# Shaping a minibinder against an Actinomycetes HEAT repeat-containing protein

The target was a HEAT repeat-containing protein from Actinomycetes.

Target sequence: MTAAKRFERAMRLMRRHDPQSQEDGFRLLLPHAADHVGELLQAFADEHDHGLRCWLLELIGAARSPAALPLLVEQLHGDDTSLREWAARGLRLLDTKPAREHLWRARADGLIG

Starting binder: PYELVRIYLMRLRDMGYITEEEFKELLERVIAKAKERGLTDEEAVARLREAVGRDPKNAFNAAKEEFQ

Modelled complex:
Amino acid sequence: MTAAKRFERAMRLMRRHDPQSQEDGFRLLLPHAADHVGELLQAFADEHDHGLRCWLLELIGAARSPAALPLLVEQLHGDDTSLREWAARGLRLLDTKPAREHLWRARADGLIG
Amino acid sequence: PYELVRIYLMRLRDMGYITEEEFKELLERVIAKAKERGLTDEEAVARLREAVGRDPKNAFNAAKEEFQ
């Protein structure tokens, strides 16, 4: 399966209405998240469904890409509790100096635990 | 300790298959039962996924029954 077909199939599965199919799509993409950073960032920007935005942000964090830092920081400061939790996890996985500094500051400001 | 269980349950909550209150209850129950039964984090998630997959429209009850 080509990388482009993998991403498209994973998104199709995650958009279904049963958790088994959705998780199958998520798990298809998870080990390859680093190969799809641009596609994941674009999909998150375009997505309006709350649950799918959360799963996309988890995948973006799993990619461990410095390119995701601005988005992770943005969601860390947003008003959605679930997106903040996934952003914080993504920053922990990224574990660069800027990521650690943003986490420390967010904790000091009471945004996360 | 049981971070994969927490992550899986967060995914269910975020997609709307369980409520926030159901998430809190399941998290406490699954961790307690997994420790009691000597299940690893991965084994507990596998059991959760299997139980939910059998009855996805009743995810909370399926998970609760698996970890009774």

All structures and binding outcomes described here were computed, and none was measured.

## Helices 1 and 3 and the loops that follow them

The first candidate carried G53A in binder helix 3, where glycine grazed the target's Gln20. The substitution was predicted to stabilize the complex. Alanine still only brushed Gln20, and binder Arg49 lost its packing with target Glu23, so the benefit may have come from alanine's greater helix propensity. This became the template, the running best on which later candidates were built and judged.

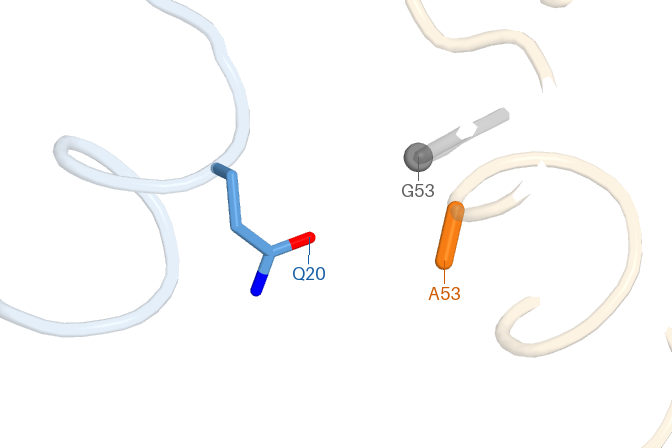
G53A beside target Gln20, with the old side chain gray, the new one orange and target residues blue. Only one of the repeated predictions is pictured each time, with dashes for its possible hydrogen bonds; the discussion ignores those that don't recur across predictions.

Next came I7L and M15R in helix 1. Ile7 had rested against target Trp86 and Arg89, and Met15 against Gln22, Gly51 and Trp55. The modelled interface improved, and both were carried forward. Each new residue kept those partners, and Arg15 added a hydrogen bond to the target's Met14 backbone. Binder Tyr8 and Arg11 also engaged target Glu23, while Arg6 lost its salt bridge to Glu85. Neither substitution could be credited alone.

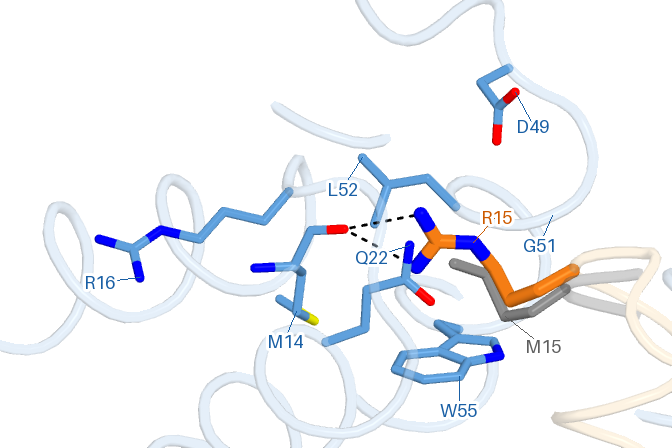
M15R among target Met14, Gln22, Gly51 and Trp55.

R15H and Y17S replaced that arginine and a loop tyrosine that lay against target Pro19 and Gln22, hydrogen-bonding to Gln22 and the His17 backbone. The pair was expected to reduce affinity sharply. His15 hydrogen-bonded to Gln22 but lost Met14 and Gly51, and Ser17 scarcely reached Pro19. Both were probably too short to cover this patch.

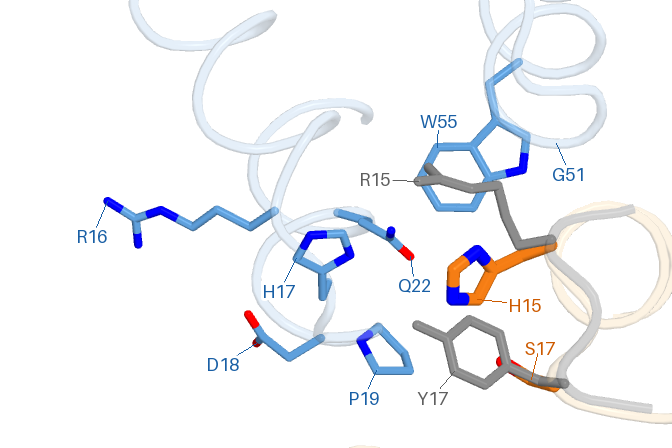
R15H and Y17S near target His17, Pro19, Gln22 and Trp55.

Another candidate combined R11E, R49V and A53P. Arg11 had formed salt bridges with target Glu23 and Glu58, lain against Phe26, Trp55 and Trp86, and made a backbone hydrogen bond to Trp55. Arg49 had touched target Arg27, and Ala53 touched Gln20. The modelled interface deteriorated severely, and the binder could not be placed reliably. An acid between glutamates and a proline within a helix were both plausible causes.

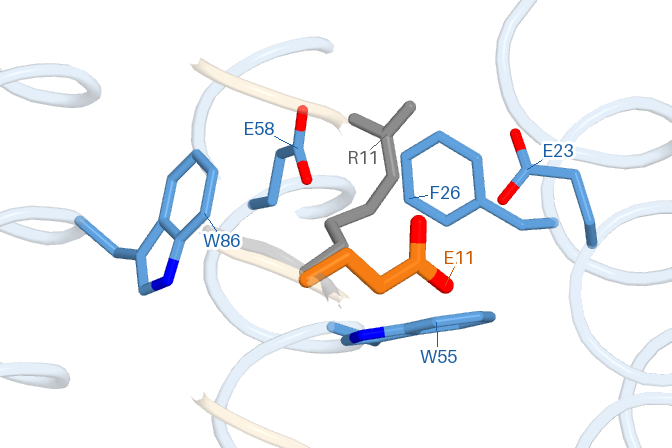
R11E overlaid on the template's pose, near target Glu23, Trp55 and Glu58.

R13E reversed the charge of a helix 1 arginine paired with target Glu85. This was predicted to destabilize the complex. Glu13 held no lasting contact, presumably because repulsion had replaced the salt bridge.

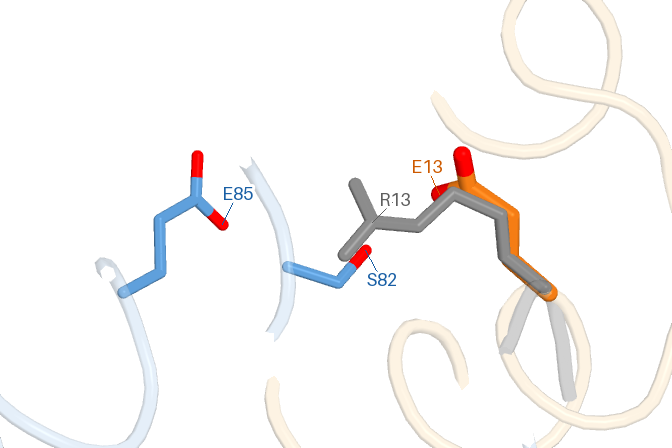
R13E beside target Ser82 and Glu85.

In the loop after helix 3, P56Y replaced a proline resting against target Pro19. Expected affinity was essentially unchanged, and the template stayed. Tyrosine reached both Pro19 and Gln20, but binder Tyr8 and Arg11 let go of Glu23, and Tyr17 lost its packing with Gln22. Gains and losses may have cancelled.

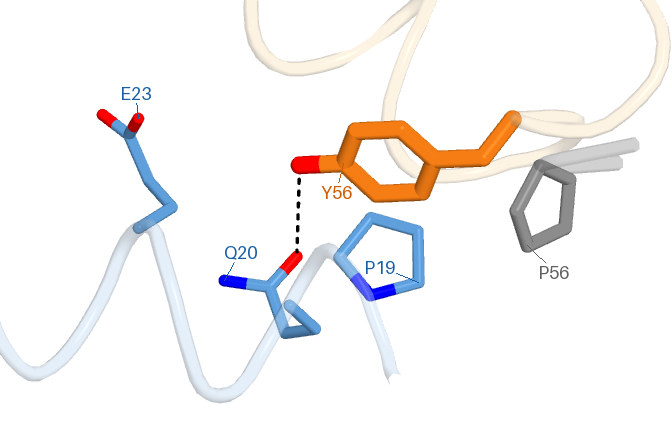
P56Y with target Pro19, Gln20 and Glu23.

## The binding face of helix 1

E3N and R15I altered a glutamate paired with target Arg89 and the arginine spanning Met14, Gln22, Gly51 and Trp55. Together they were predicted to destabilize the complex greatly. Asn3 only skimmed Arg89. Ile15 touched Pro19, Gly51 and Trp55 but offered no side-chain hydrogen bond, and binder Tyr17 lost Gln22. Any of these polar losses could have contributed.

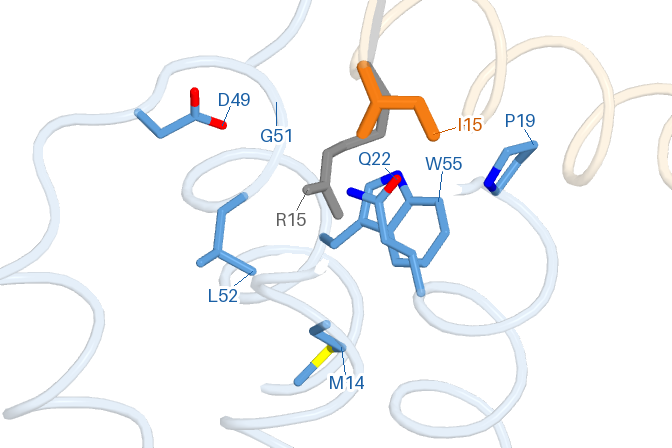
R15I among target Met14, Pro19, Gln22 and Trp55.

D14W replaced an aspartate that sat against target Cys54 and hydrogen-bonded to Ser82 and Trp86. A large reduction in affinity was predicted, and no dependable binding arrangement emerged. The indole was probably too bulky for the site and could not accept hydrogen bonds as the carboxylate had.

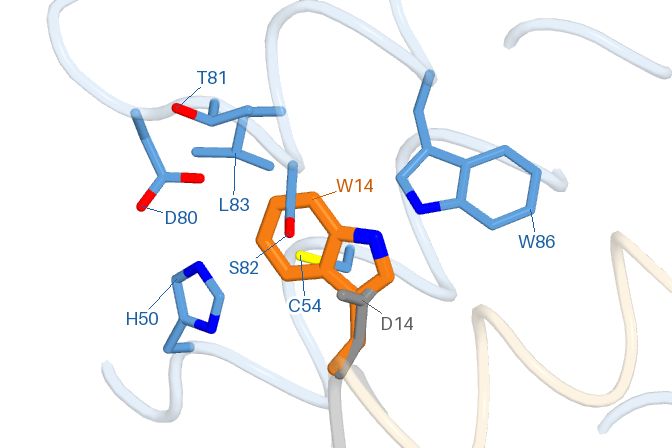
D14W overlaid on the template's pose, near target Cys54, Ser82 and Trp86.

R11L changed only the arginine that bridged target Glu23 and Glu58 beside the aromatic rings. The modelled interface deteriorated badly. Leucine touched Cys54, Trp55 and Trp86, but both salt bridges vanished and the binder shifted, also breaking the pair between its Glu3 and target Arg89. Hydrophobic contact apparently could not replace arginine's reach and charge.

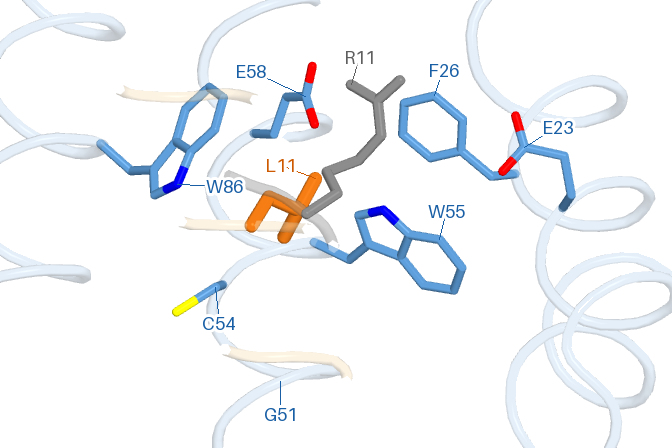
R11L among target Glu23, Trp55, Glu58 and Trp86.

D14Y revisited the aspartate bonded to target Ser82 and Trp86, together with V52W at a helix 3 valine touching target Pro19. This candidate was expected to reduce affinity steeply, and its position on the target was uncertain. Tyr14 probably crowded the site as tryptophan had, although the binder's Trp52 may have added to the problem.

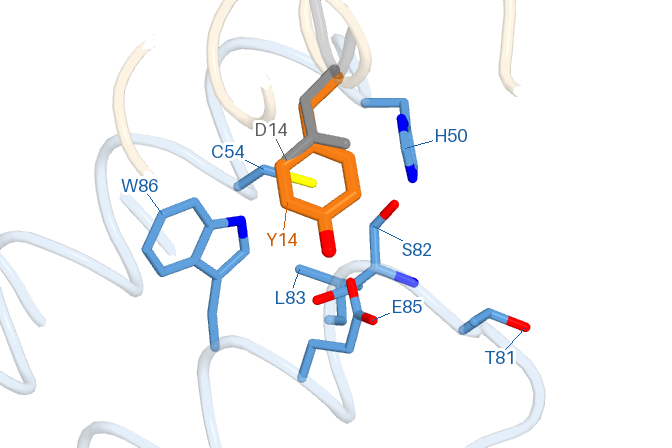
D14Y overlaid on the template's pose, near target Cys54, Ser82 and Trp86.

R15P, E20A and P56Y were then tried together. Arg15 had lain along target Gln22, Gly51 and Trp55, binder Glu20 had no persistent partner, and Pro56 touched target Pro19. Strong destabilization of the complex was predicted, with no credible docked structure. Since P56Y alone had been neutral, suspicion fell mainly on Pro15, which removed the long side chain and could distort the end of helix 1.

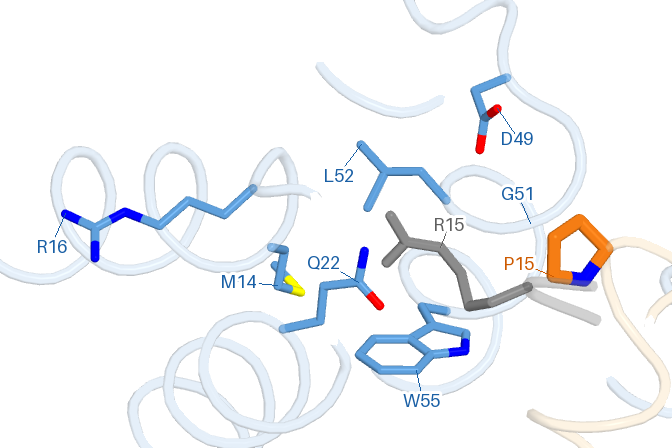
R15P overlaid on the template's pose, near target Met14, Gln22 and Trp55.

## Outside the binding face

P1M, E22Q and K64L changed the binder's N-terminus, helix 2 and helix 4, at positions without regular target contact. The combination was expected to enhance affinity and became the template. The new residues stayed clear of the target too, while binder Arg11 lost its packing with Trp86 and drew near Arg27. The contacts did not explain the gain.

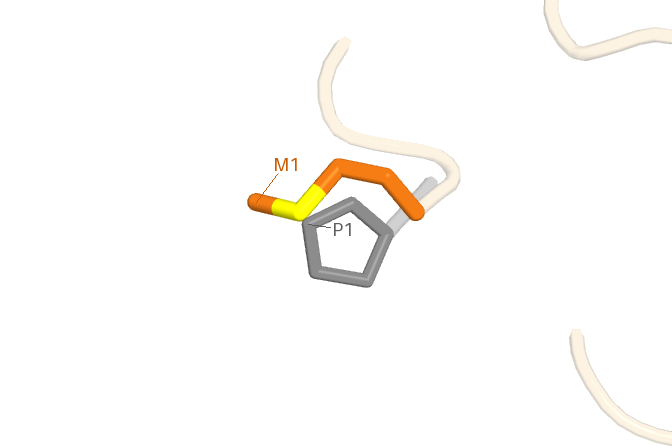
P1M, with no target residue close enough to be drawn.

## Position 49 and the contacts along helix 1

Y17A, R49Q and P56K came next. Tyr17 had engaged target His17, Pro19 and Gln22, and Pro56 had touched Pro19. In this template, Arg49 hydrogen-bonded to Gln20, paired with Asp24 and lay against Glu23 and Arg27. The modelled interface deteriorated markedly. Ala17 hardly reached Pro19, Lys56 had no stable partner, and Gln49 made only a hydrogen bond to Glu23. Uncovering Pro19 and losing the salt bridge probably both mattered.

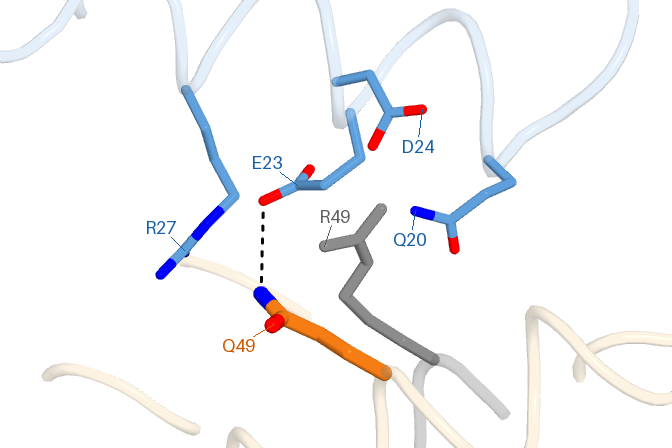
R49Q near target Gln20, Glu23, Asp24 and Arg27.

E3R, V45T and R49Y replaced the glutamate paired with target Arg89, a valine grazing Arg27, and the arginine paired with Asp24. Predicted affinity was greatly reduced. Arg3 sat near target Arg92 and Arg107, Thr45 drifted out of contact, and Tyr49 lay against Arg27 and hydrogen-bonded to it. Binder Arg11 also lost Glu23. Poorer charge matching was the likely cause, despite a restored bridge from binder Arg6 to Glu85.

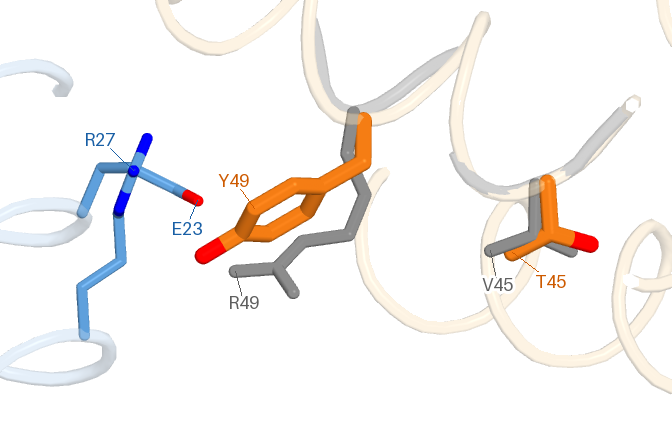
R49Y and V45T near target Glu23 and Arg27, with the old binder overlaid on the new pose.

L7D and R49K changed the leucine against target Trp86 and Arg89 and the arginine contacting Gln20, Glu23, Asp24 and Arg27. They were predicted to destabilize the complex substantially. Asp7 paired with Arg89, but brought a charge against Trp86 and close to Glu58. Lys49 paired with Glu23 and gave up Gln20 and Asp24. The acid in a formerly hydrophobic position seemed the likelier cause, though it was not tested alone.

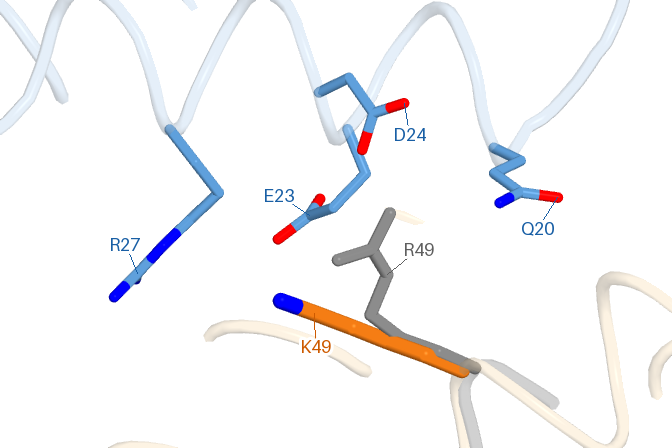
R49K near target Gln20, Glu23, Asp24 and Arg27.

R15K exchanged the arginine bonded to the target's Met14 backbone for another long, basic residue. The modelled interface neither improved nor deteriorated appreciably, so arginine was retained. Lysine still lay along Gln22, Gly51 and Trp55, and a salt bridge to target Asp49 replaced the hydrogen bond. Length and a positive tip seemed to matter more than the particular partner.

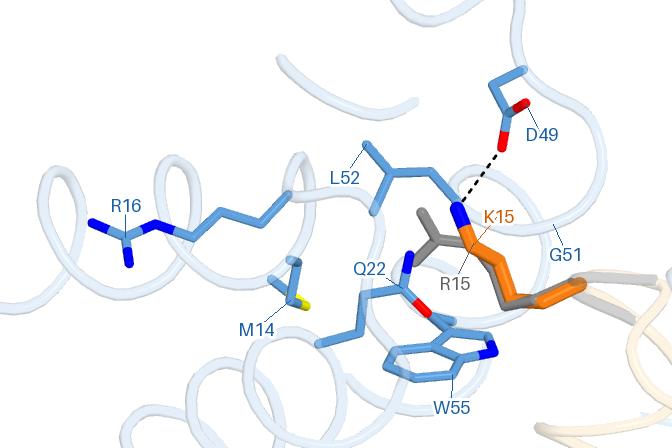
R15K among target Met14, Gln22, Asp49 and Trp55.

L7I, R13K and K57E altered the leucine against target Trp86 and Arg89, the arginine bound to Ser82 and Glu85, and a loop lysine with no consistent partner. The set was expected to reduce affinity. Ile7 kept the same neighbors, Lys13 held Ser82 but lost Glu85, and Glu57 brushed Pro19. Binder Tyr8 and Arg11 released Glu23, while Arg6 picked up Glu85. The loss at position 13 echoed R13E, but blame could not be assigned to one substitution.

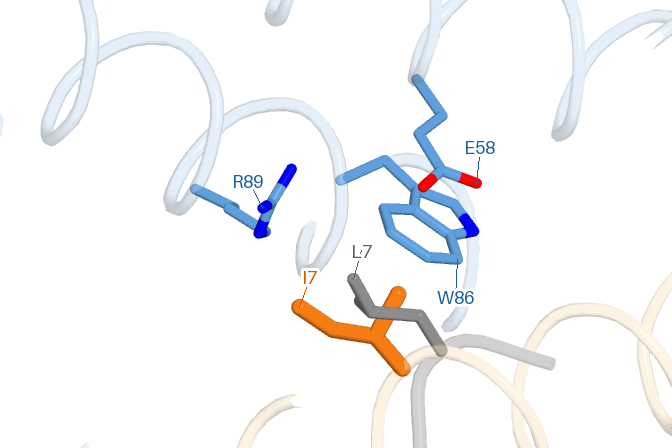
L7I beside target Glu58, Trp86 and Arg89.

## What the target wants from a binder

The best design carried P1M, I7L, M15R, E22Q, G53A and K64L. It was predicted to stabilize the complex greatly relative to the start, with a confidently modelled interface.

Final binder: MYELVRLYLMRLRDRGYITEEQFKELLERVIAKAKERGLTDEEAVARLREAVARDPKNAFNAALEEFQ

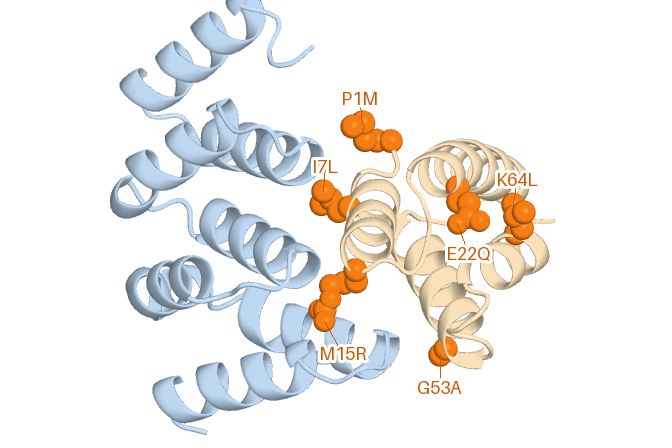
The final complex, with the target pale blue, the binder pale orange and side chains that differ from the start as orange spheres.

The predictions favored an interface carried by binder helix 1. Single substitutions gave the clearest support to Arg11 reaching target Glu23 and Glu58, the small Asp14 hydrogen-bonding to Ser82 and Trp86, and Arg13 pairing with Glu85. At position 15, arginine and lysine served about equally along target Gln22 and Trp55.

Evidence from combined substitutions was less direct. It favored an acid at binder position 3 for target Arg89, a hydrophobic residue at 7 against Trp86, tyrosine at 17 over Pro19 and Gln22, and arginine at 49 near Glu23 and Asp24. Binder Met10 also rested against target Trp86 but was never varied. Alanine was preferred to glycine at 53, and position 56 tolerated tyrosine.

The predictions argued against aromatic bulk at 14, loss of positive charge at 11 or 13, small residues at 17, like charges facing each other and, more tentatively, prolines in the contacting helices.